The surface this antibody Fv covers on its target, a Rieske domain-containing protein from Pseudomonadota, is mostly loop: a stretch of prolines and acidic residues, the strands beside it, and a second loop nearby.

Target sequence: MSFERGIVLAQLDALQDPGALVVVPHPDEPFASILLTRKGDRIAAFRNKCPHAGYPLQRSDGRVMVQEGRYIVCAAHGASFGIEDGRCAGGPCNNGDALERIAIVVRDGVVRVA

Starting design: VH: QVQLQESGPGLVKPSETLSLTCTVSGGSISSSRSYWGWIRQPPGKGLEWIGSIDYSGSANYNPSLKSRVTISVDTSKNQFSLKMNSMTAADTAVYYCAREVKVKGFFGRKPPERYVAYWGQGTLVTVSS VL: QSALTQPPSVSGAPGQRVAISCTGSSANIGAGNLVHWYQQLPRTAPKLLIIGDGLLPSGVPDRFSGSQSGTSASLVITGLQPEDEADYFCQSWDDSLNIIVFGTGTKVTVL

The predicted pose of the binder on its target:
Amino acid sequence: MSFERGIVLAQLDALQDPGALVVVPHPDEPFASILLTRKGDRIAAFRNKCPHAGYPLQRSDGRVMVQEGRYIVCAAHGASFGIEDGRCAGGPCNNGDALERIAIVVRDGVVRVA
Amino acid sequence: QVQLQESGPGLVKPSETLSLTCTVSGGSISSSRSYWGWIRQPPGKGLEWIGSIDYSGSANYNPSLKSRVTISVDTSKNQFSLKMNSMTAADTAVYYCAREVKVKGFFGRKPPERYVAYWGQGTLVTVSS
Amino acid sequence: QSALTQPPSVSGAPGQRVAISCTGSSANIGAGNLVHWYQQLPRTAPKLLIIGDGLLPSGVPDRFSGSQSGTSASLVITGLQPEDEADYFCQSWDDSLNIIVFGTGTKVTVL
């Protein structure tokens, strides 16, 4: 599912640094969610779908595990992805696997789909 | 984005029938994953689910209200409606129309159950002589 | 129809943590049915705040979180802000009645 340009995903100050946050742009499509990541001034967004088995990355409480401030860890099977680039860094994902990047812009403290 | 707008009279006499219509815009009422609901809130009180209907005309009602409630859908007008018979002062409330979503799970995870994705603005209905 | 039980009110100062309980039965929360939360600002319609399984609609800050266990659920607000002053309702599906059930509602007051 593609996302319309300009959709507000989050306020920048709502993102922990380092941190990750899952948001649902369309409340009636809860499985079309976006994973936002932050490390310093580097903000990234990815489709919330683990390439290993297609599961959402968050735990059952909605929280995303960030390990060592460097890795996003999928709650389902423990695959690790770089917080900035979304590339497989370990666990059951294969070399070359990556989270699907979503283009964003950050302006005036607001993260939006580009 | 889906938007919902209630329309109908704001004043109903005791024993009369309330009739409200919800107009859906920004989406189709014929979506197979959606249910179109009515929820009410007496002033200063909590939310009471009245019932909902799917695109095929299959309705489900709150048992406490079932004997006097009918919900219907008009796909050609992208609208759904509420009729509630035998109104009393206890039925004075803000009435909301709603889009409810039921999502089956993917990938073996338990899905979100049915919830209200979008609410109308609400319309106050007063039952008074 | 059973309502889910919530405290009538909670309060806190800006920056504090508040929690809102939501207690159901074996027919709803205790059946493993997810709990959703709605925020109702004064004189406005309710708005979906938390989708069960901890998902947030876009624009909802992550200082809102939900959890559930057994027959109960909890909404936690950390870093309480003046704009959080609202009524909050939980909601689940009741398996025995095949209906949506709402909680009784909780007014959050920000001091």
């Amino acid at each position: 599912m593609s996302f319309e340009r300009g959709i507000v995903l989050a306020q920048l100050d709502a993102l922990q640094d380092p941190g990750a946050l899952v948001v649902v742009p369309h409340p009636d499509e809860p499985f079309a969610s976006i994973l936002l990541t932050r490390k310093g001034d580097r903000i990234a967004a990815f489709r919330n779908k683990c390439p290993h088995a297609g599961y959402p990355l968050q735990r059952s409480d909605g929280r995303v595990m960030v390990q060592e401030g460097r890795y996003i860890v999928c709650a389902a099977h423990g695959a690790s992805f770089g917080i900035e680039d979304g590339r497989c860094a370990g666990g059951p994902c294969n070399n070359g696997d990556a989270l699907e990047r979503i283009a964003i812009v950050v302006r005036d403290g607001v993260v939006r789909v580009a | 984005q889906v938007q919902l707008q209630e329309s109908g009279p704001g004043l109903v006499k005791p024993s009369e029938t309330l009739s409200l219509t919800c107009t859906v815009s920004g989406g189709s009422i014929s979506s197979s994953r959606s249910y179109w609901g009515w929820i009410r809130q007496p002033p200063g009180k909590g939310l009471e689910w009245i019932g909902s209907i799917d695109y095929s005309g299959s309705a489900n009602y709150n048992p406490s209200l079932k004997s006097r409630v009918t919900i219907s859908v008009d796909t050609s007008k992208n609208q759904f409606s509420l009729k509630m018979n035998s109104m009393t002062a206890a039925d004075t409330a803000v009435y909301y129309c709603a889009r409810e979503v039921k999502v089956k799970g993917f990938f073996g995870r338990k899905p979100p159950e049915r919830y209200v994705a979008y609410w109308g603005q609400g319309t106050l209905v007063t039952v008074s002589s | 129809q059973s309502a889910l039980t919530q405290p009538p009110s909670v309060s806190g100062a800006p920056g504090q943590r508040v929690a809102i309980s939501c207690t159901g039965s074996s027919a709803n929360i205790g059946a493993g049915n997810l709990v959703h939360w709605y925020q109702q600002l004064p004189r406005t319609a309710p708005k979906l705040l938390i989708i069960g399984d901890g998902l947030l609609p876009s624009g909802v800050p992550d200082r809102f979180s939900g959890s559930q266990s057994g027959t109960s659920a909890s909404l936690v607000i950390t870093g309480l802000q003046p704009e959080d002053e609202a009524d909050y309702f939980c909601q689940s599906w009741d398996d025995s009645l095949n209906i949506i059930v709402f909680g009784t509602g909780t007014k959050v007051t920000v001091l």

Numbering runs sequentially along each chain. Every structure and effect here comes from comparing predicted interfaces, with nothing measured. Each round is judged against the reference, the best design so far, initially the starting design.

Q: In round 1, are heavy-chain K104→M and Y118→N with light-chain L56→R tolerated without loss of affinity?

A: No, predicted affinity falls. In the reference, heavy-chain Y118 rests on target P27 and hydrogen-bonds to D28, while light-chain L56 pairs backbones with target V24. Asparagine may be too small to replace the ring, but the variant cannot be placed reliably.

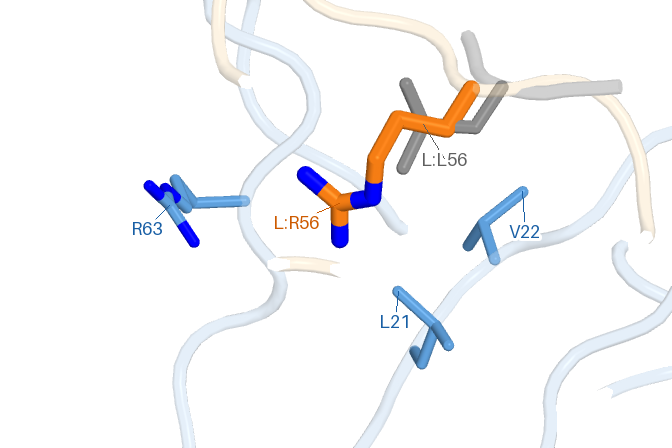
Light-chain L56→R is overlaid on the reference pose near target L21, V22 and R63, with the old side chain gray, the new orange and the target blue. Each close-up shows one of several predicted models, with close polar atoms joined by dashes; the text counts only contacts that most of the models share.

Q: Round 2, true or false: light-chain I51→Y, D53→N and P57→A would cost some binding.

A: True, modelled binding weakens. Framework I51 lies against target V24 and P30, whereas the other two only graze the target. Tyrosine might crowd that spot, though the new arrangement is uncertain.

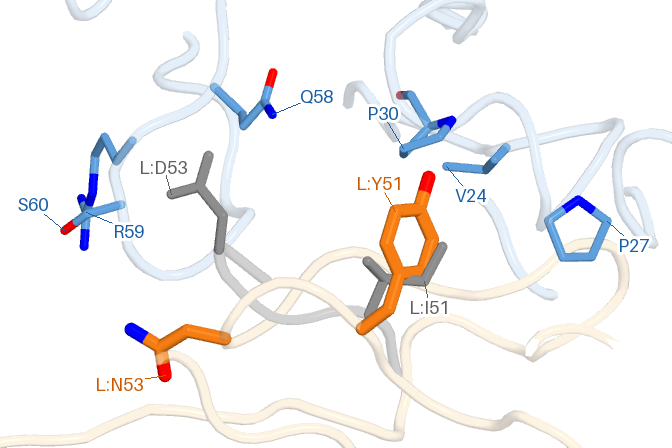
Light-chain D53→N and I51→Y are overlaid on the reference pose near target V24, P30 and Q58–S60.

Q: Would you expect round 3's heavy-chain R109→S and A117→D to help engage the target?

A: No, they are predicted to hinder. The original residues touch target P56 and P27/D28, respectively. No dependable pose emerges, but an aspartate beside target D28 could be repelled.

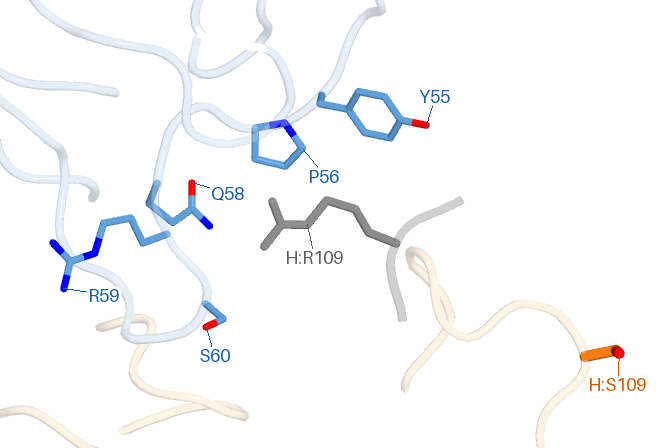
Heavy-chain R109→S is overlaid on the reference pose near target Y55, P56 and Q58–S60.

Q: Does affinity survive round 4's heavy-chain R33→N and light-chain G54→F?

A: No, computed affinity drops. Asparagine cannot keep the arginine's salt bridge to target E29, and phenylalanine adds bulk near target S60–G62. With the pose unsettled, either could be responsible.

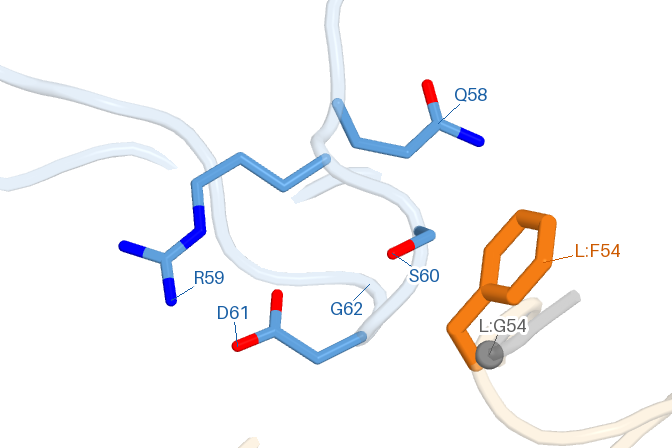
Light-chain G54→F appears with target Q58–G62.

Q: Round 5, true or false: heavy-chain V103→Y and Y118→K would weaken binding.

A: True, by prediction. The valine meets target P30 and F31, and the original tyrosine meets P27 and D28. Both fits may be disturbed, although no trustworthy structure shows how.

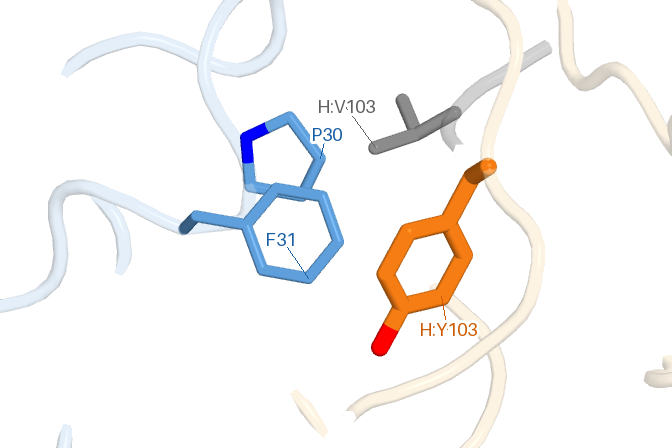
Heavy-chain V103→Y appears with target P30 and F31.

Q: Should round 6's heavy-chain F107→M and light-chain P57→G help engagement?

A: No, modelled engagement suffers. The phenylalanine lies on target G54 and Y55, and the proline brushes V24. Lost aromatic packing or a looser backbone could matter, but the variant's placement is unclear.

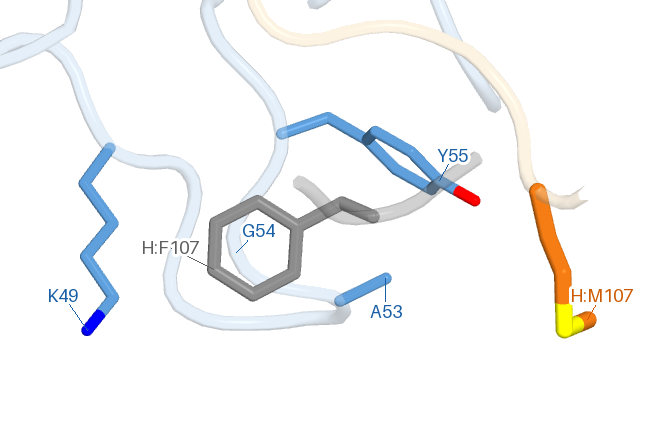
Heavy-chain F107→M is overlaid on the reference pose near target K49 and A53–Y55.

Q: Are round 7's heavy-chain K110→R and light-chain P57→I tolerated?

A: Yes, and predicted affinity even improves greatly, so both enter the reference. Where proline only brushed target V24, the CDR-L2 isoleucine nestles against V24 and P27, and neighbouring light-chain S58 gains contact with target V23. The arginine just reaches target F31, where lysine had no steady contact. Better hydrophobic coverage seems the likelier cause, though neither mutation is tested alone.

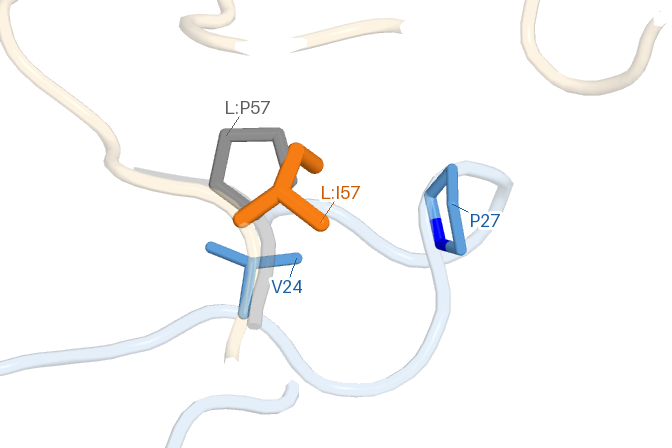
Light-chain P57→I appears with target V24 and P27.

Q: Round 8, true or false: heavy-chain R33→Y and R99→Q with light-chain D53→Y would cost binding.

A: True, computed binding declines. The arginines' salt bridges to target E29 and D28 both disappear, while light-chain Y53, like the aspartate before it, only skims the second loop. Leaving the acidic pair without positive partners probably hurts.

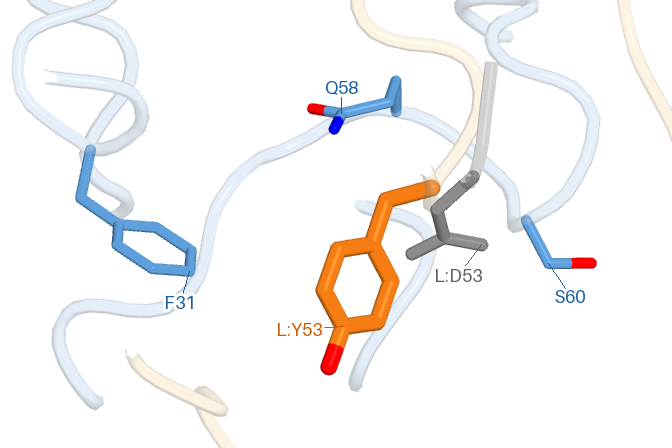
Light-chain D53→Y appears with target F31, Q58 and S60.

Q: Would you expect round 9's heavy-chain R33→K, R99→Q and F106→M to help?

A: Yes, the predicted gain is large, and all three join the reference. Heavy-chain K33 bridges both target D28 and E29, where arginine bridged only E29, and keeps the hydrogen bond to D28's backbone. Glutamine gives up the old D28 bridge, and methionine retains target F31 but releases P56. Since round 8 also carries R99→Q, the contrast suggests that one well-placed lysine can serve both acids, without isolating its effect.

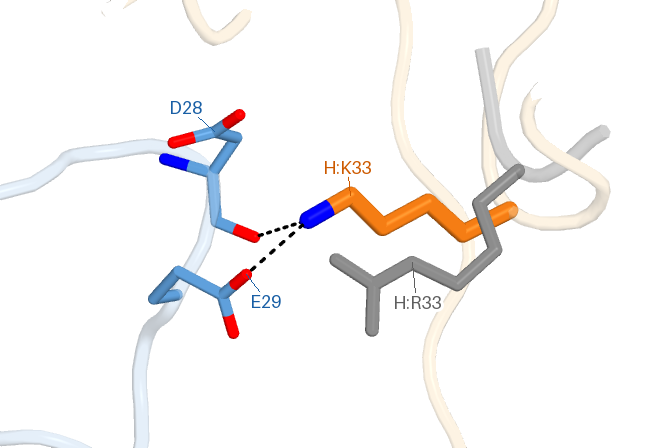
Heavy-chain R33→K appears with target D28 and E29.

Q: Are round 10's heavy-chain Q99→R and light-chain I57→F tolerated?

A: No, modelled affinity falls sharply, and no reliable pose remains. Phenylalanine may overfill the isoleucine's place on target V24 and P27, or the restored arginine may compete with heavy-chain K33 for target D28.

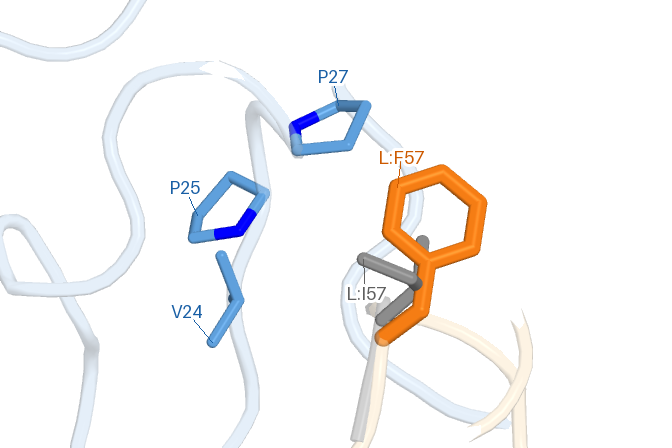
Light-chain I57→F appears with target V24, P25 and P27.

Q: Round 11, true or false: heavy-chain K33→R and V103→G would reduce binding.

A: True, and the predicted loss is large. Arginine holds none of lysine's contacts with target D28 and E29, and glycine scarcely reaches P30, which valine covered. Positive charge alone seems insufficient, though the missing valine may also matter.

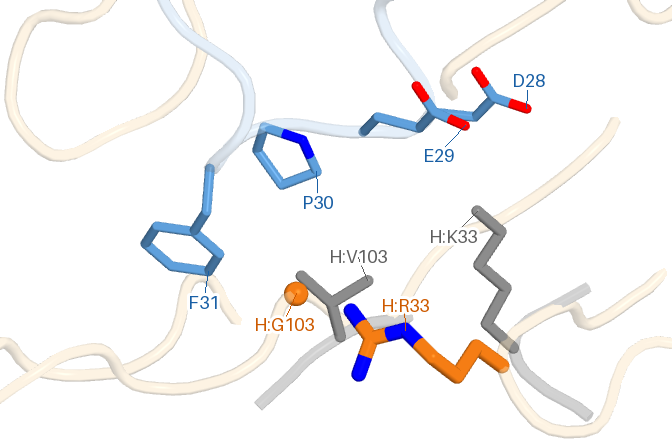
Heavy-chain K33→R and V103→G appear with target D28–F31.

Q: Should round 12's heavy-chain V103→H, A117→G and Y118→I aid engagement?

A: No, computed engagement is far poorer. Histidine keeps valine's contact with target P30, but glycine and isoleucine lose D28 and merely graze P27. Heavy-chain K33 also lets go of target D28, suggesting that this packing supports its salt bridge.

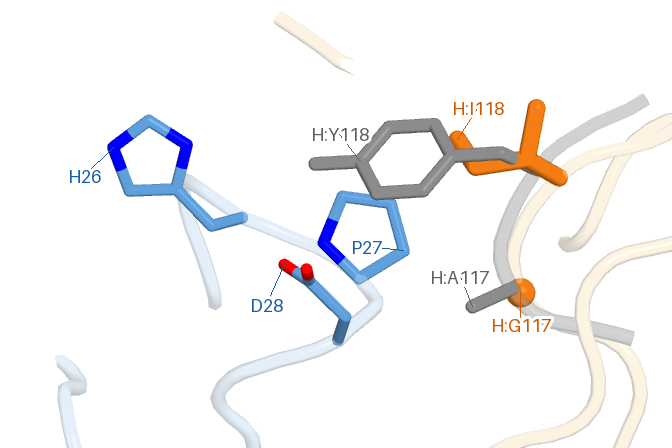
Heavy-chain Y118→I and A117→G appear with target H26–D28.

Q: Does affinity survive round 13's heavy-chain K104→I and A117→Y?

A: No, predicted affinity drops steeply. The lysine only brushes target F31, but the alanine sits against P27 and D28, where tyrosine may not fit. Without a dependable pose, that remains an inference.

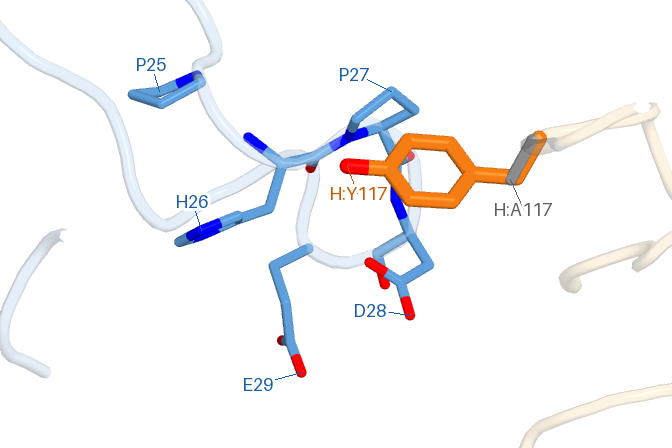
Heavy-chain A117→Y is overlaid on the reference pose near target P25–E29.

Q: Round 14, true or false: heavy-chain V101→Q and V103→I would cost binding.

A: True, modelled binding weakens. The new glutamine still touches target D28, but isoleucine leaves P30. Target D28 gains a hydrogen bond from heavy-chain Q99 and loses its salt bridge to heavy-chain K33, plausibly a poor trade.

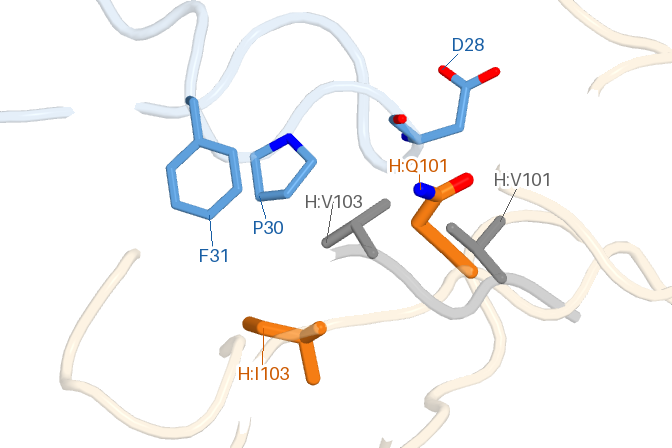
Heavy-chain V101→Q and V103→I appear with target D28, P30 and F31.

Q: Would you expect round 15's heavy-chain F107→M with light-chain L56→V and S58→Q to help?

A: No, they are predicted to hinder severely. The serine tucks against target L9 and V23 and bonds to the backbones of V8 and V24, so glutamine may be too long. However, the pose is uncertain, and the ring lying on target Y55 and P56 is also gone.

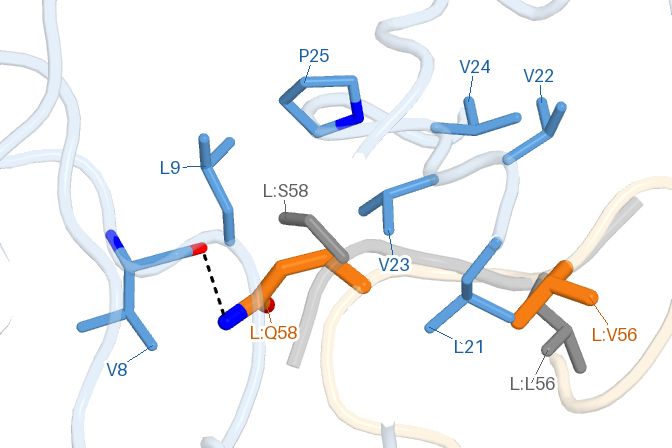
Light-chain S58→Q and L56→V appear with target V8, L9 and L21–P25.

Q: Are round 16's heavy-chain Q99→V, M106→Y and Y115→I tolerated?

A: No, computed affinity is much lower. The new tyrosine adds target P56 and isoleucine reaches P30, while valine makes no steady contact. Heavy-chain Y115's hydrogen bond to the target P27 backbone is lost, as is heavy-chain K33's bridge to target D28. Extra packing apparently cannot replace them.

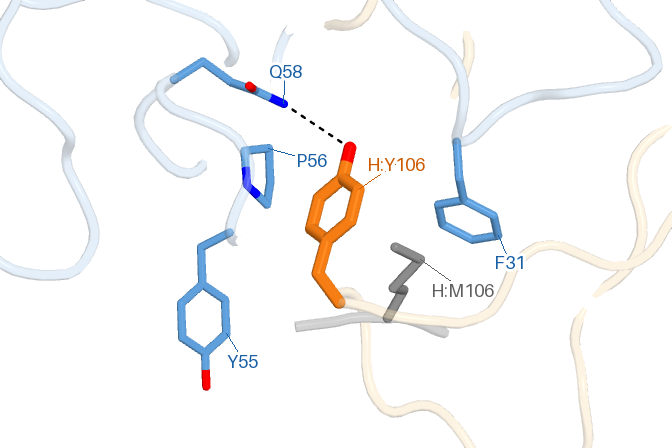
Heavy-chain M106→Y appears with target F31, Y55, P56 and Q58.

Q: Round 17, true or false: light-chain D53→Q and L56→V would weaken binding.

A: True, predicted binding is far weaker. Valine preserves the backbone pairing with target V24, and glutamine gains a backbone hydrogen bond to target Q58. These local contacts do not explain the loss, which may stem from heavy-chain R109 releasing the backbone of target Q58 and R59.

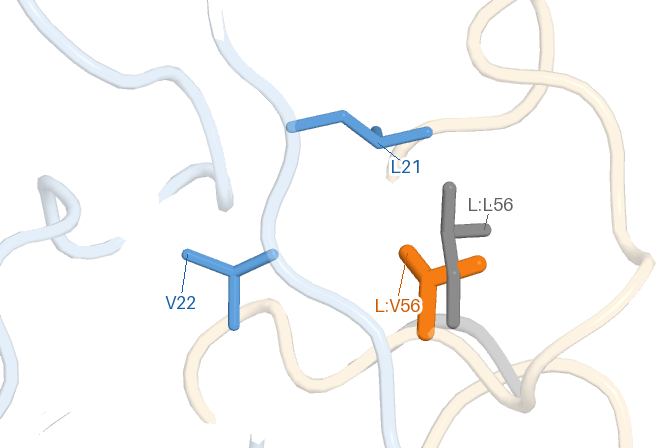
Light-chain L56→V appears with target L21 and V22.

The best design overall is round 9's, predicted to bind far better than the start. It carries heavy-chain R33→K, R99→Q, F106→M and K110→R with light-chain P57→I.

Final design: VH: QVQLQESGPGLVKPSETLSLTCTVSGGSISSSKSYWGWIRQPPGKGLEWIGSIDYSGSANYNPSLKSRVTISVDTSKNQFSLKMNSMTAADTAVYYCAQEVKVKGMFGRRPPERYVAYWGQGTLVTVSS VL: QSALTQPPSVSGAPGQRVAISCTGSSANIGAGNLVHWYQQLPRTAPKLLIIGDGLLISGVPDRFSGSQSGTSASLVITGLQPEDEADYFCQSWDDSLNIIVFGTGTKVTVL

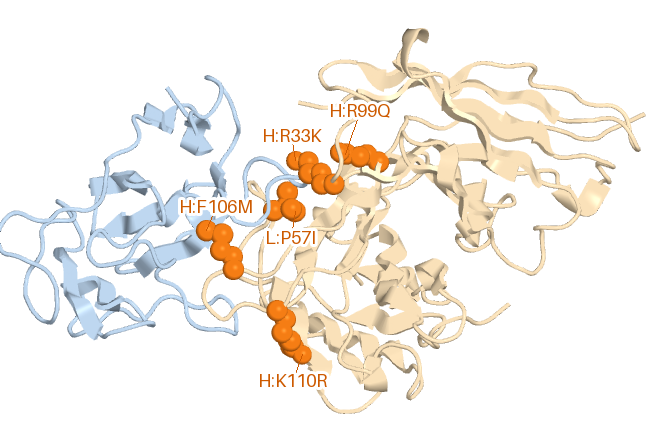
The final complex shows the target in pale blue and the binder in pale orange, with side chains that differ from the start as orange spheres.

The predictions favor a binder that grips the target's V24–F31 loop with both charge and close packing. That means lysine at heavy-chain 33 for target D28 and E29, and a branched hydrophobic residue, isoleucine, at light-chain 57 for target V24 and P27. Around them, the heavy chain supplies compact V101, V103 and A117 and the tyrosines Y115 and Y118. Light-chain L56 and small S58 pair with the target backbone, while heavy-chain F107 and R109 hold the second loop through aromatic packing and hydrogen bonds.

Because mutations always come in groups, single-position preferences remain inferences. The predictions disfavor bulk or negative charge at heavy-chain 117, replacing the ring at heavy-chain 118, enlarging light-chain I57 or S58, and changes that pull the lysine away from target D28.